# Fitting a minibinder to the basic face of an arsenate reductase

The binder covers a patch of helices and loops on a Bacteroidota arsenate reductase. Arginines and lysines dominate this surface, with small polar residues and a few hydrophobic side chains between them.

Target sequence: MNLFYYLDSCDTCKRIMKFLNLPDSVNLREIKSDPVSEKELEKLKELAGSYEALFSKRARLYKERNLKEVNLQEADYKDLLLEHYTFLKRPVLVYKDEIYIGNSKKTTEAASLALRQGL

Starting minibinder, 67 residues: DEAEEMARFLEIMDEVERVWDRFMEQDERNGVSERRHDAMYALLKQAEQAEDEAELRALLDRMRALL

Folding the sequences together gives this model.
């Protein structure tokens, strides 16, 4: 399972994708047009350690629904992640059972190193 | 080169993320006006789109001023 999850409208995601120069063995997944399935999300959670680790509290719906006033549990994070693509932190690389979450250059360089070592 | 530019960019992004985390903690403990929250959120969105170190650094400085 080698996947790069991104959002087409996210320039940072696409810039990271270009920098990473993903090998053909990594499948691209645009999360708005092809939302993450429950089965995929369970695997991501296993790698990340929690659903919260995958969850973006910067999402518009998080503010709009006043979700910070709700004591969200793991089951709640799972439900929200399945409901709307904006709740997933982006980008996410899964490569050889390792996961790289978010758009920081630190995470991007770690992903780059892992990809180069896999060649 | 591109690798060095990425490294500098990512260090600033770490600072941006820490500032955002502190702002969210401040908001949760003491509350933040909707106007101040919207301004910080707008800066964060600009930082996510920043393409060079100078721009990202300027946005970071503005975010710090709102803390």
């Amino acid at each position: 399972m080698n996947l790069f999850y991104y959002l087409d409208s996210c320039d940072t995601c696409k810039r990271i994708m270009k920098f990473l120069n993903l090998p053909d063995s990594v499948n691209l997944r645009e999360i708005k047009s092809d939302p993450v399935s429950e089965k995929e999300l369970e695997k991501l959670k296993e790698l990340a350690g929690s659903y919260e680790a995958l969850f973006s509290k910067r999402a518009r719906l998080y503010k709009e629904r006043n979700l910070k006033e709700v004591n969200l549990q793991e089951a709640d994070y799972k439900d929200l992640l399945l409901e709307h693509y904006t709740f997933l932190k982006r980008p996410v690389l899964v490569y050889k059972d390792e996961i790289y979450i978010g758009n920081s250059k630190k995470t991007t360089e770690a992903a780059s190193l892992a990809l180069r070592q896999g060649l | 080169d591109e690798a060095e530019e990425m490294a500098r960019f990512l260090e600033i992004m770490d600072e941006v993320e820490r500032v955002w985390d502190r702002f969210m903690e401040q908001d949760e403990r003491n509350g933040v006006s909707e106007r101040r929250h919207d301004a910080m959120y707008a800066l964060l969105k600009q930082a996510e789109q920043a393409e060079d170190e100078a721009e990202l650094r300027a946005l970071l400085d503005r975010m710090r001023a709102l803390l």

Every structure here, and every gain, loss or tie in binding, is computed rather than measured. Each trial mutates the incumbent, meaning the best design so far, and is compared with it.

## Trial 1: E51P

Glu51 sits in a binder loop. The starting design has no reliable placement on the target, so its contacts are unknown. If we introduce E51P, predicted binding holds steady. Proline should stiffen the loop, but the placement remains uncertain and the mutation is dropped.

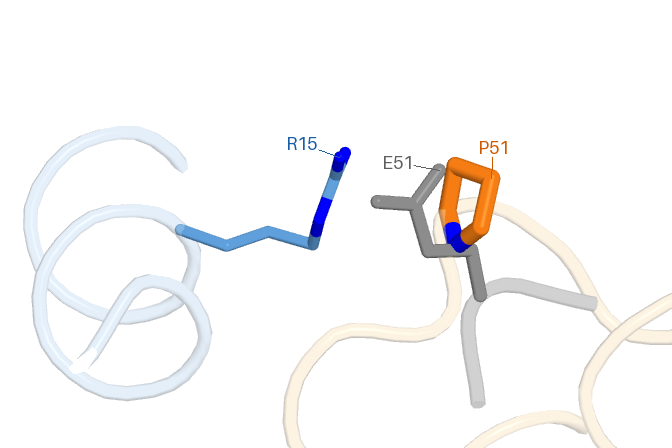
E51P beside target Arg15, with the old side chain in gray, the new one in orange and the target in blue. In every panel, a dashed line is a polar contact in that particular model; only those that persist from model to model count as bonds in the text.

## Trial 2: D14Q

Asp14, in binder helix 1, likewise has no assignable partners. Introducing D14Q keeps predicted affinity about where it is. Removing this negative charge does not settle the docking, and Asp14 stays.

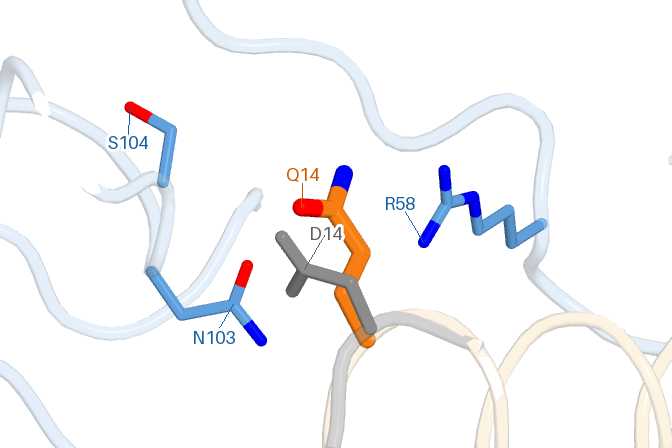
D14Q with target Arg58, Asn103 and Ser104, the old binder overlaid on the new pose.

## Trial 3: M6R

Met6 is a hydrophobic residue early in binder helix 1, its contacts undefined. The computed verdict on M6R is a probable impairment. With neither version docked convincingly, no contact explains the loss. Met6 stays.

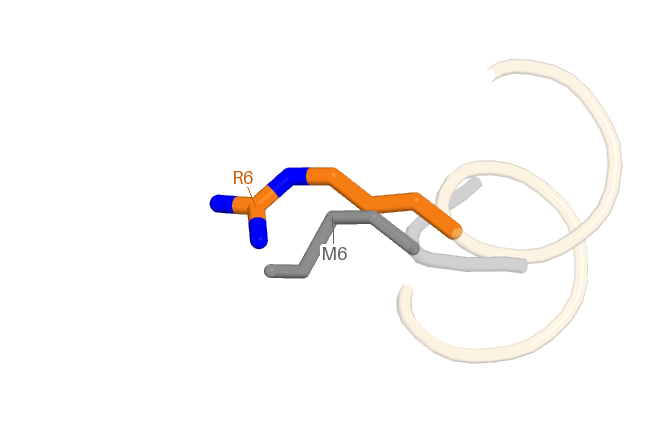
M6R with the old binder overlaid on the new pose and no target residue near enough to draw.

## Trial 4: L10I

Leu10, also in binder helix 1 and without known partners, becomes its beta-branched isomer. L10I seems not to matter for predicted binding. The binding mode is still unresolved, and the incumbent stands.

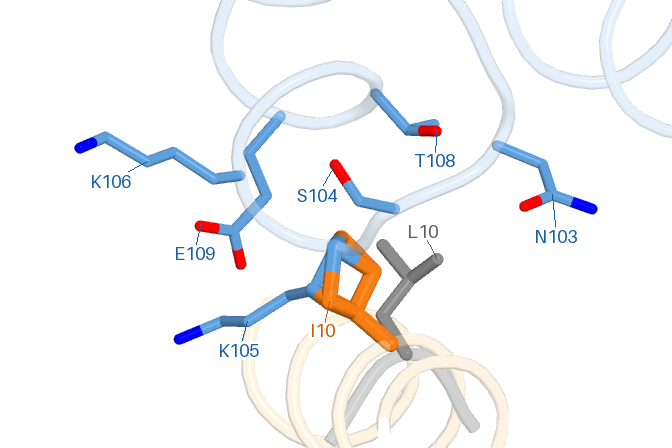
L10I with target Asn103, Ser104, Lys105, Lys106, Thr108 and Glu109.

## Trial 5: E51Y

The binder's loop residue Glu51, still unplaced, becomes an aromatic. For E51Y, modelled binding is steady. Tyrosine does no more than proline to define a complex, so Glu51 remains.

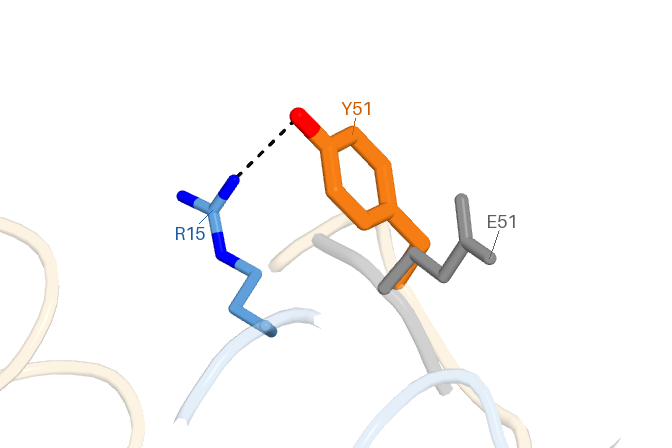
E51Y near target Arg15, the old binder overlaid on the new pose.

## Trial 6: E17K

This mutation reverses the charge of Glu17 in binder helix 1, which has no established contacts. If we introduce E17K, we see far tighter predicted binding, and the variant becomes the incumbent.

The binder now docks in a defined way, with Lys17 lying against target Arg58 and hydrogen bonding to target Asn103. Charge alone would argue for glutamate beside an arginine. Possibly lysine's long aliphatic stem and hydrogen-bond donor outweigh the repulsion.

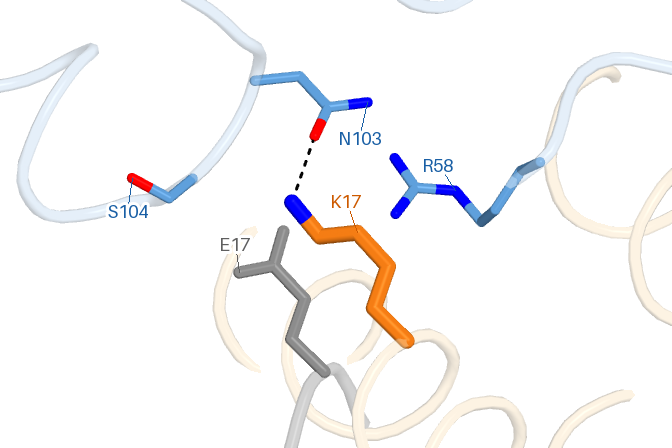
E17K with target Arg58, Asn103 and Ser104.

## Trial 7: M6K

In the docked incumbent, Met6 rests against target Arg15 and Phe19. Introducing M6K sharply lowers predicted affinity, and it is discarded. The defined docking is lost. A positive charge probably suits neither the phenyl ring nor the nearby arginine, which also fits the earlier M6R result.

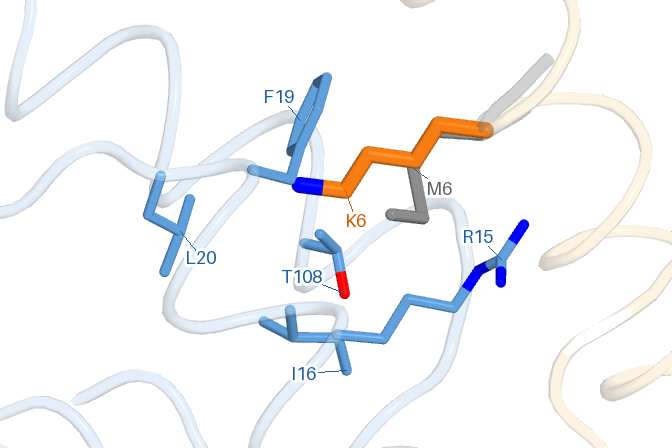
M6K overlaid on the earlier design's pose, with target Arg15, Ile16, Phe19, Leu20 and Thr108.

## Trial 8: F9N

Phe9, a turn further along binder helix 1, also leans on target Arg15. The prediction for F9N is a severe impairment, so Phe9 stays. The variant has no dependable placement. An aromatic ring offers arginine a broad surface, which a small amide presumably cannot replace.

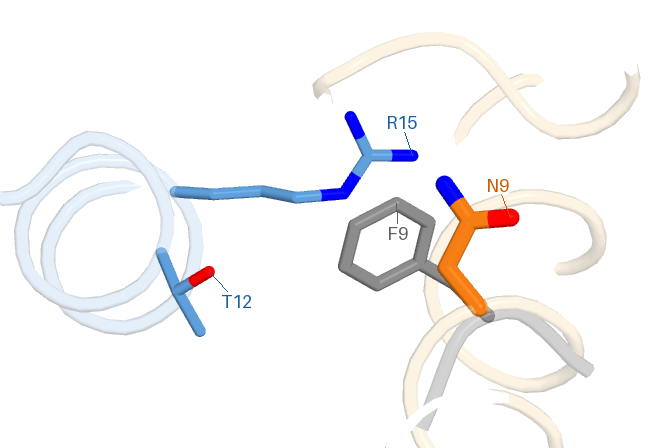
F9N overlaid on the earlier design's pose, with target Thr12 and Arg15.

## Trial 9: Q49N

Gln49, in binder helix 2, hydrogen bonds to the backbone of target Ser9 and touches target Asp11. Q49N seems to help predicted binding and is carried forward.

The shorter amide still touches Asp11 and now bonds to that residue's backbone, while binder Glu48 gains a backbone-to-backbone hydrogen bond with target Thr12. Elsewhere, binder Asp38 and Tyr41 lose their contacts with target Lys63, and binder Lys45 loses its bond to the backbone of target Arg58. A closer fit at the end of helix 2 may repay those losses.

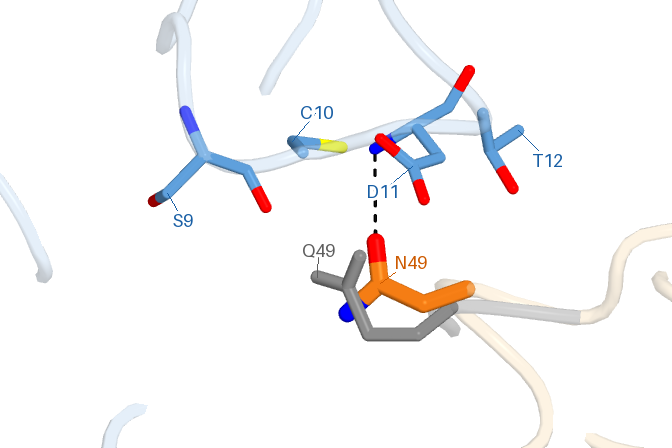
Q49N with target Ser9, Cys10, Asp11 and Thr12.

## Trial 10: M6F

Binder Met6, still against target Arg15 and Phe19, becomes aromatic. For M6F, predicted binding is lower, and methionine stays.

Phe6 keeps both partners and adds target Ile16. Binder Asp38 and Tyr41 regain target Lys63, but binder Glu48 loses its backbone-to-backbone bond with target Thr12, and binder Asn49 lets go of target Asp11. The stiffer ring may shift the binder away from the fit that Asn49 provides.

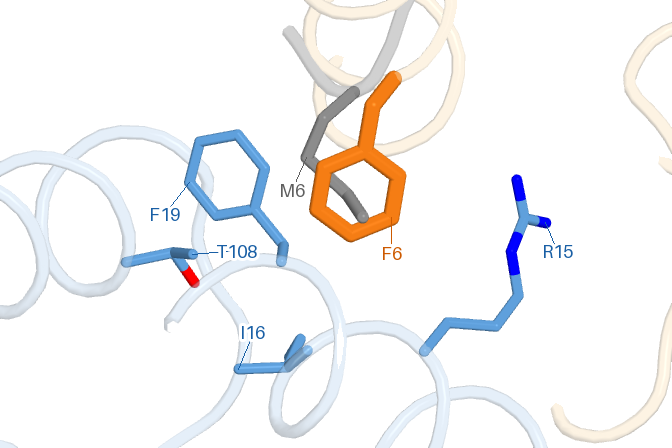
M6F with target Arg15, Ile16, Phe19 and Thr108.

## Trial 11: K45D

Lys45, in binder helix 2, sits near another positive charge, target Arg90. If we introduce K45D, we see much looser predicted binding, so Lys45 stays.

An acid looks complementary on paper, yet the variant no longer docks reliably. The contacts do not explain this, though aspartate's short reach and poor helix propensity could contribute.

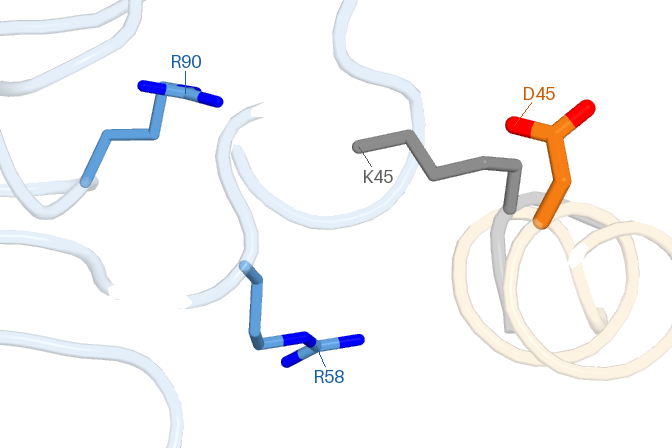
K45D with target Arg58 and Arg90.

## Trial 12: M13L

Met13, in binder helix 1, only grazes target Thr12 and Asn103. Introducing M13L raises predicted affinity, giving a new incumbent.

Leu13 brushes the same residues just as lightly, and the new contacts are on helix 2. Binder Asp38 forms a salt bridge with target Lys63, while binder Tyr41 and Lys45 hydrogen bond to the backbone of target Arg58. Leucine may act indirectly, by adjusting how the helices sit together.

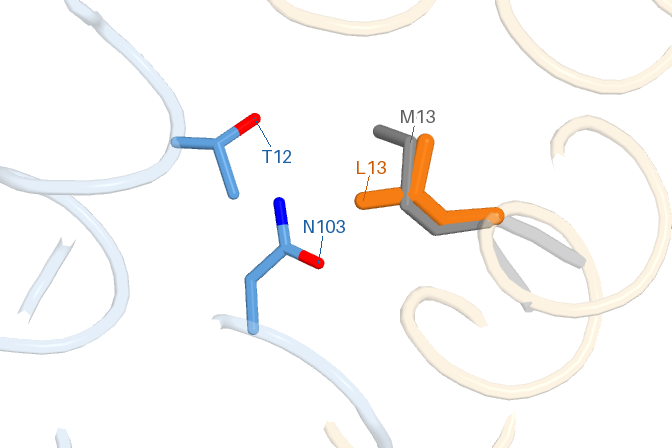
M13L with target Thr12 and Asn103.

## Trial 13: W20F/Y41F

Trp20, in binder helix 1, lies against target Arg58. Tyr41, in binder helix 2, contacts target Arg60 and Lys63 and hydrogen bonds to the target backbone at Arg58 and Arg60. The computed verdict on W20F/Y41F is a probable improvement, and both mutations are kept.

Phe20 still meets Arg58. Phe41 gives up the hydrogen bonds but nestles against target Ala59, Arg60 and Lys63. Binder Asp38 switches its salt bridge from Lys63 to Arg60, and binder Glu48 gains one with target Arg90. Binder Lys45 leaves Arg90 and loses its bond to Arg58, while the charge of binder Lys17 comes close to Arg58.

The smaller rings may allow better charge pairing overall, but neither mutation can be credited alone.

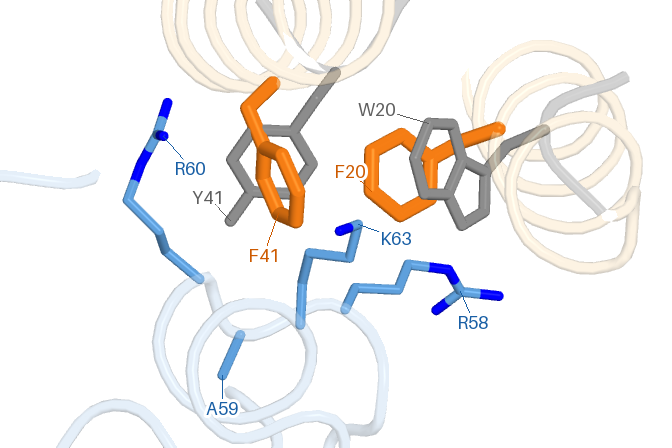
W20F/Y41F with target Arg58, Ala59, Arg60 and Lys63.

## Trial 14: M6F/E51P

Binder Met6 contacts target Arg15 and Phe19, and binder Glu51 bonds to Arg15 through its own backbone. M6F/E51P seems not to matter for predicted binding, and neither mutation is adopted.

Phe6 again adds target Ile16. Pro51 preserves the backbone bond, and binder Ala50 makes another to Arg15. This time binder Glu48 and Asn49 keep their contacts. Either proline or the intervening mutations could explain why Phe6 is now tolerated.

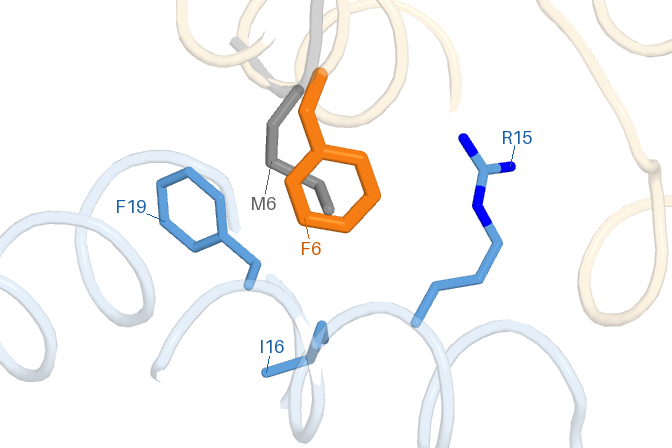
M6F with target Arg15, Ile16 and Phe19.

## Trial 15: E25Q

Glu25, in binder helix 1, makes only glancing contact with target Lys68. For E25Q, modelled binding is steady, and the incumbent stands. Gln25 has no persistent partner, although binder Ala7 picks up target Lys105. The acid probably contributes little at this edge.

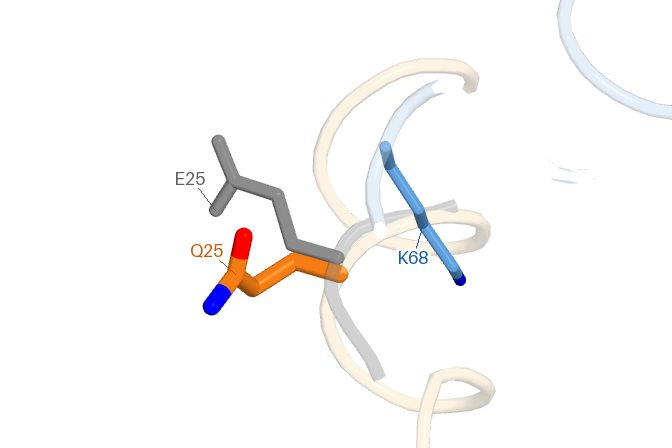
E25Q with target Lys68.

## Trial 16: R36D

Arg36, in binder helix 2, has no lasting contact with the target. If we introduce R36D, predicted binding stays level, so Arg36 remains. Asp36 finds no partner either, suggesting that extra negative charge does little away from the interface.

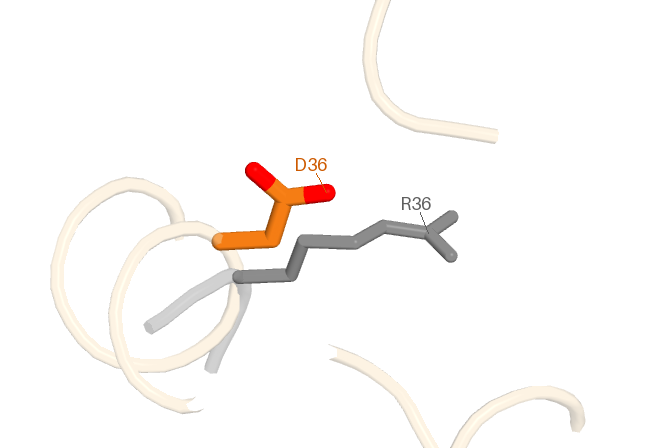
R36D, with no target residue near enough to draw.

## What this target wants from a binder

The best design carries M13L/E17K/W20F/Y41F/Q49N. It has a confidently modelled interface and is predicted to bind far better than the start.

Final sequence: DEAEEMARFLEILDEVKRVFDRFMEQDERNGVSERRHDAMFALLKQAENAEDEAELRALLDRMRALL

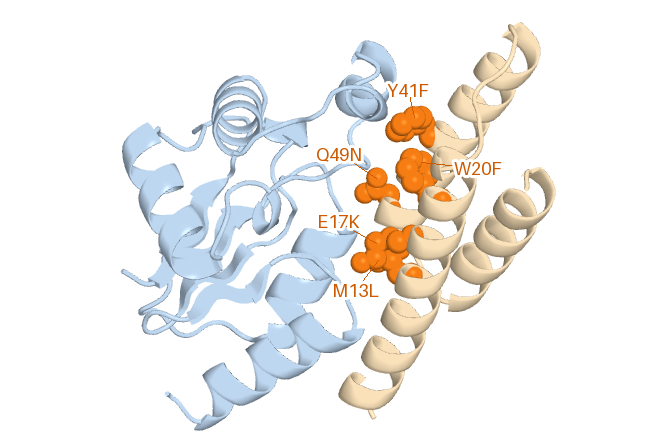
The whole final complex, with the target pale blue, the binder pale orange and the side chains that differ from the start as orange spheres.

On binder helix 1, the predictions favor nonpolar surface: flexible Met6 against target Arg15 and Phe19, aromatic Phe9 against Arg15, and Leu13 by target Thr12. They strongly favor lysine over glutamate at position 17, where it reaches target Asn103.

Around target Arg58 to Lys63, they favor binder Phe20 and Phe41, tested only as a pair. At the end of helix 2, they prefer the short amide of Asn49, bonded to the backbone of target Asp11.

Acids complete the modelled interface. Binder Glu11, Asp21, Glu28, Asp38 and Glu48 pair with target Lys105, Arg58, Lys63, Arg60 and Arg90, respectively, although no trial tests them directly.

The predictions argue against a positive charge at binder position 6, a small polar residue at 9 and aspartate at 45. Basic as this surface is, they favor side chains that fit their immediate neighbors over simply adding negative charge.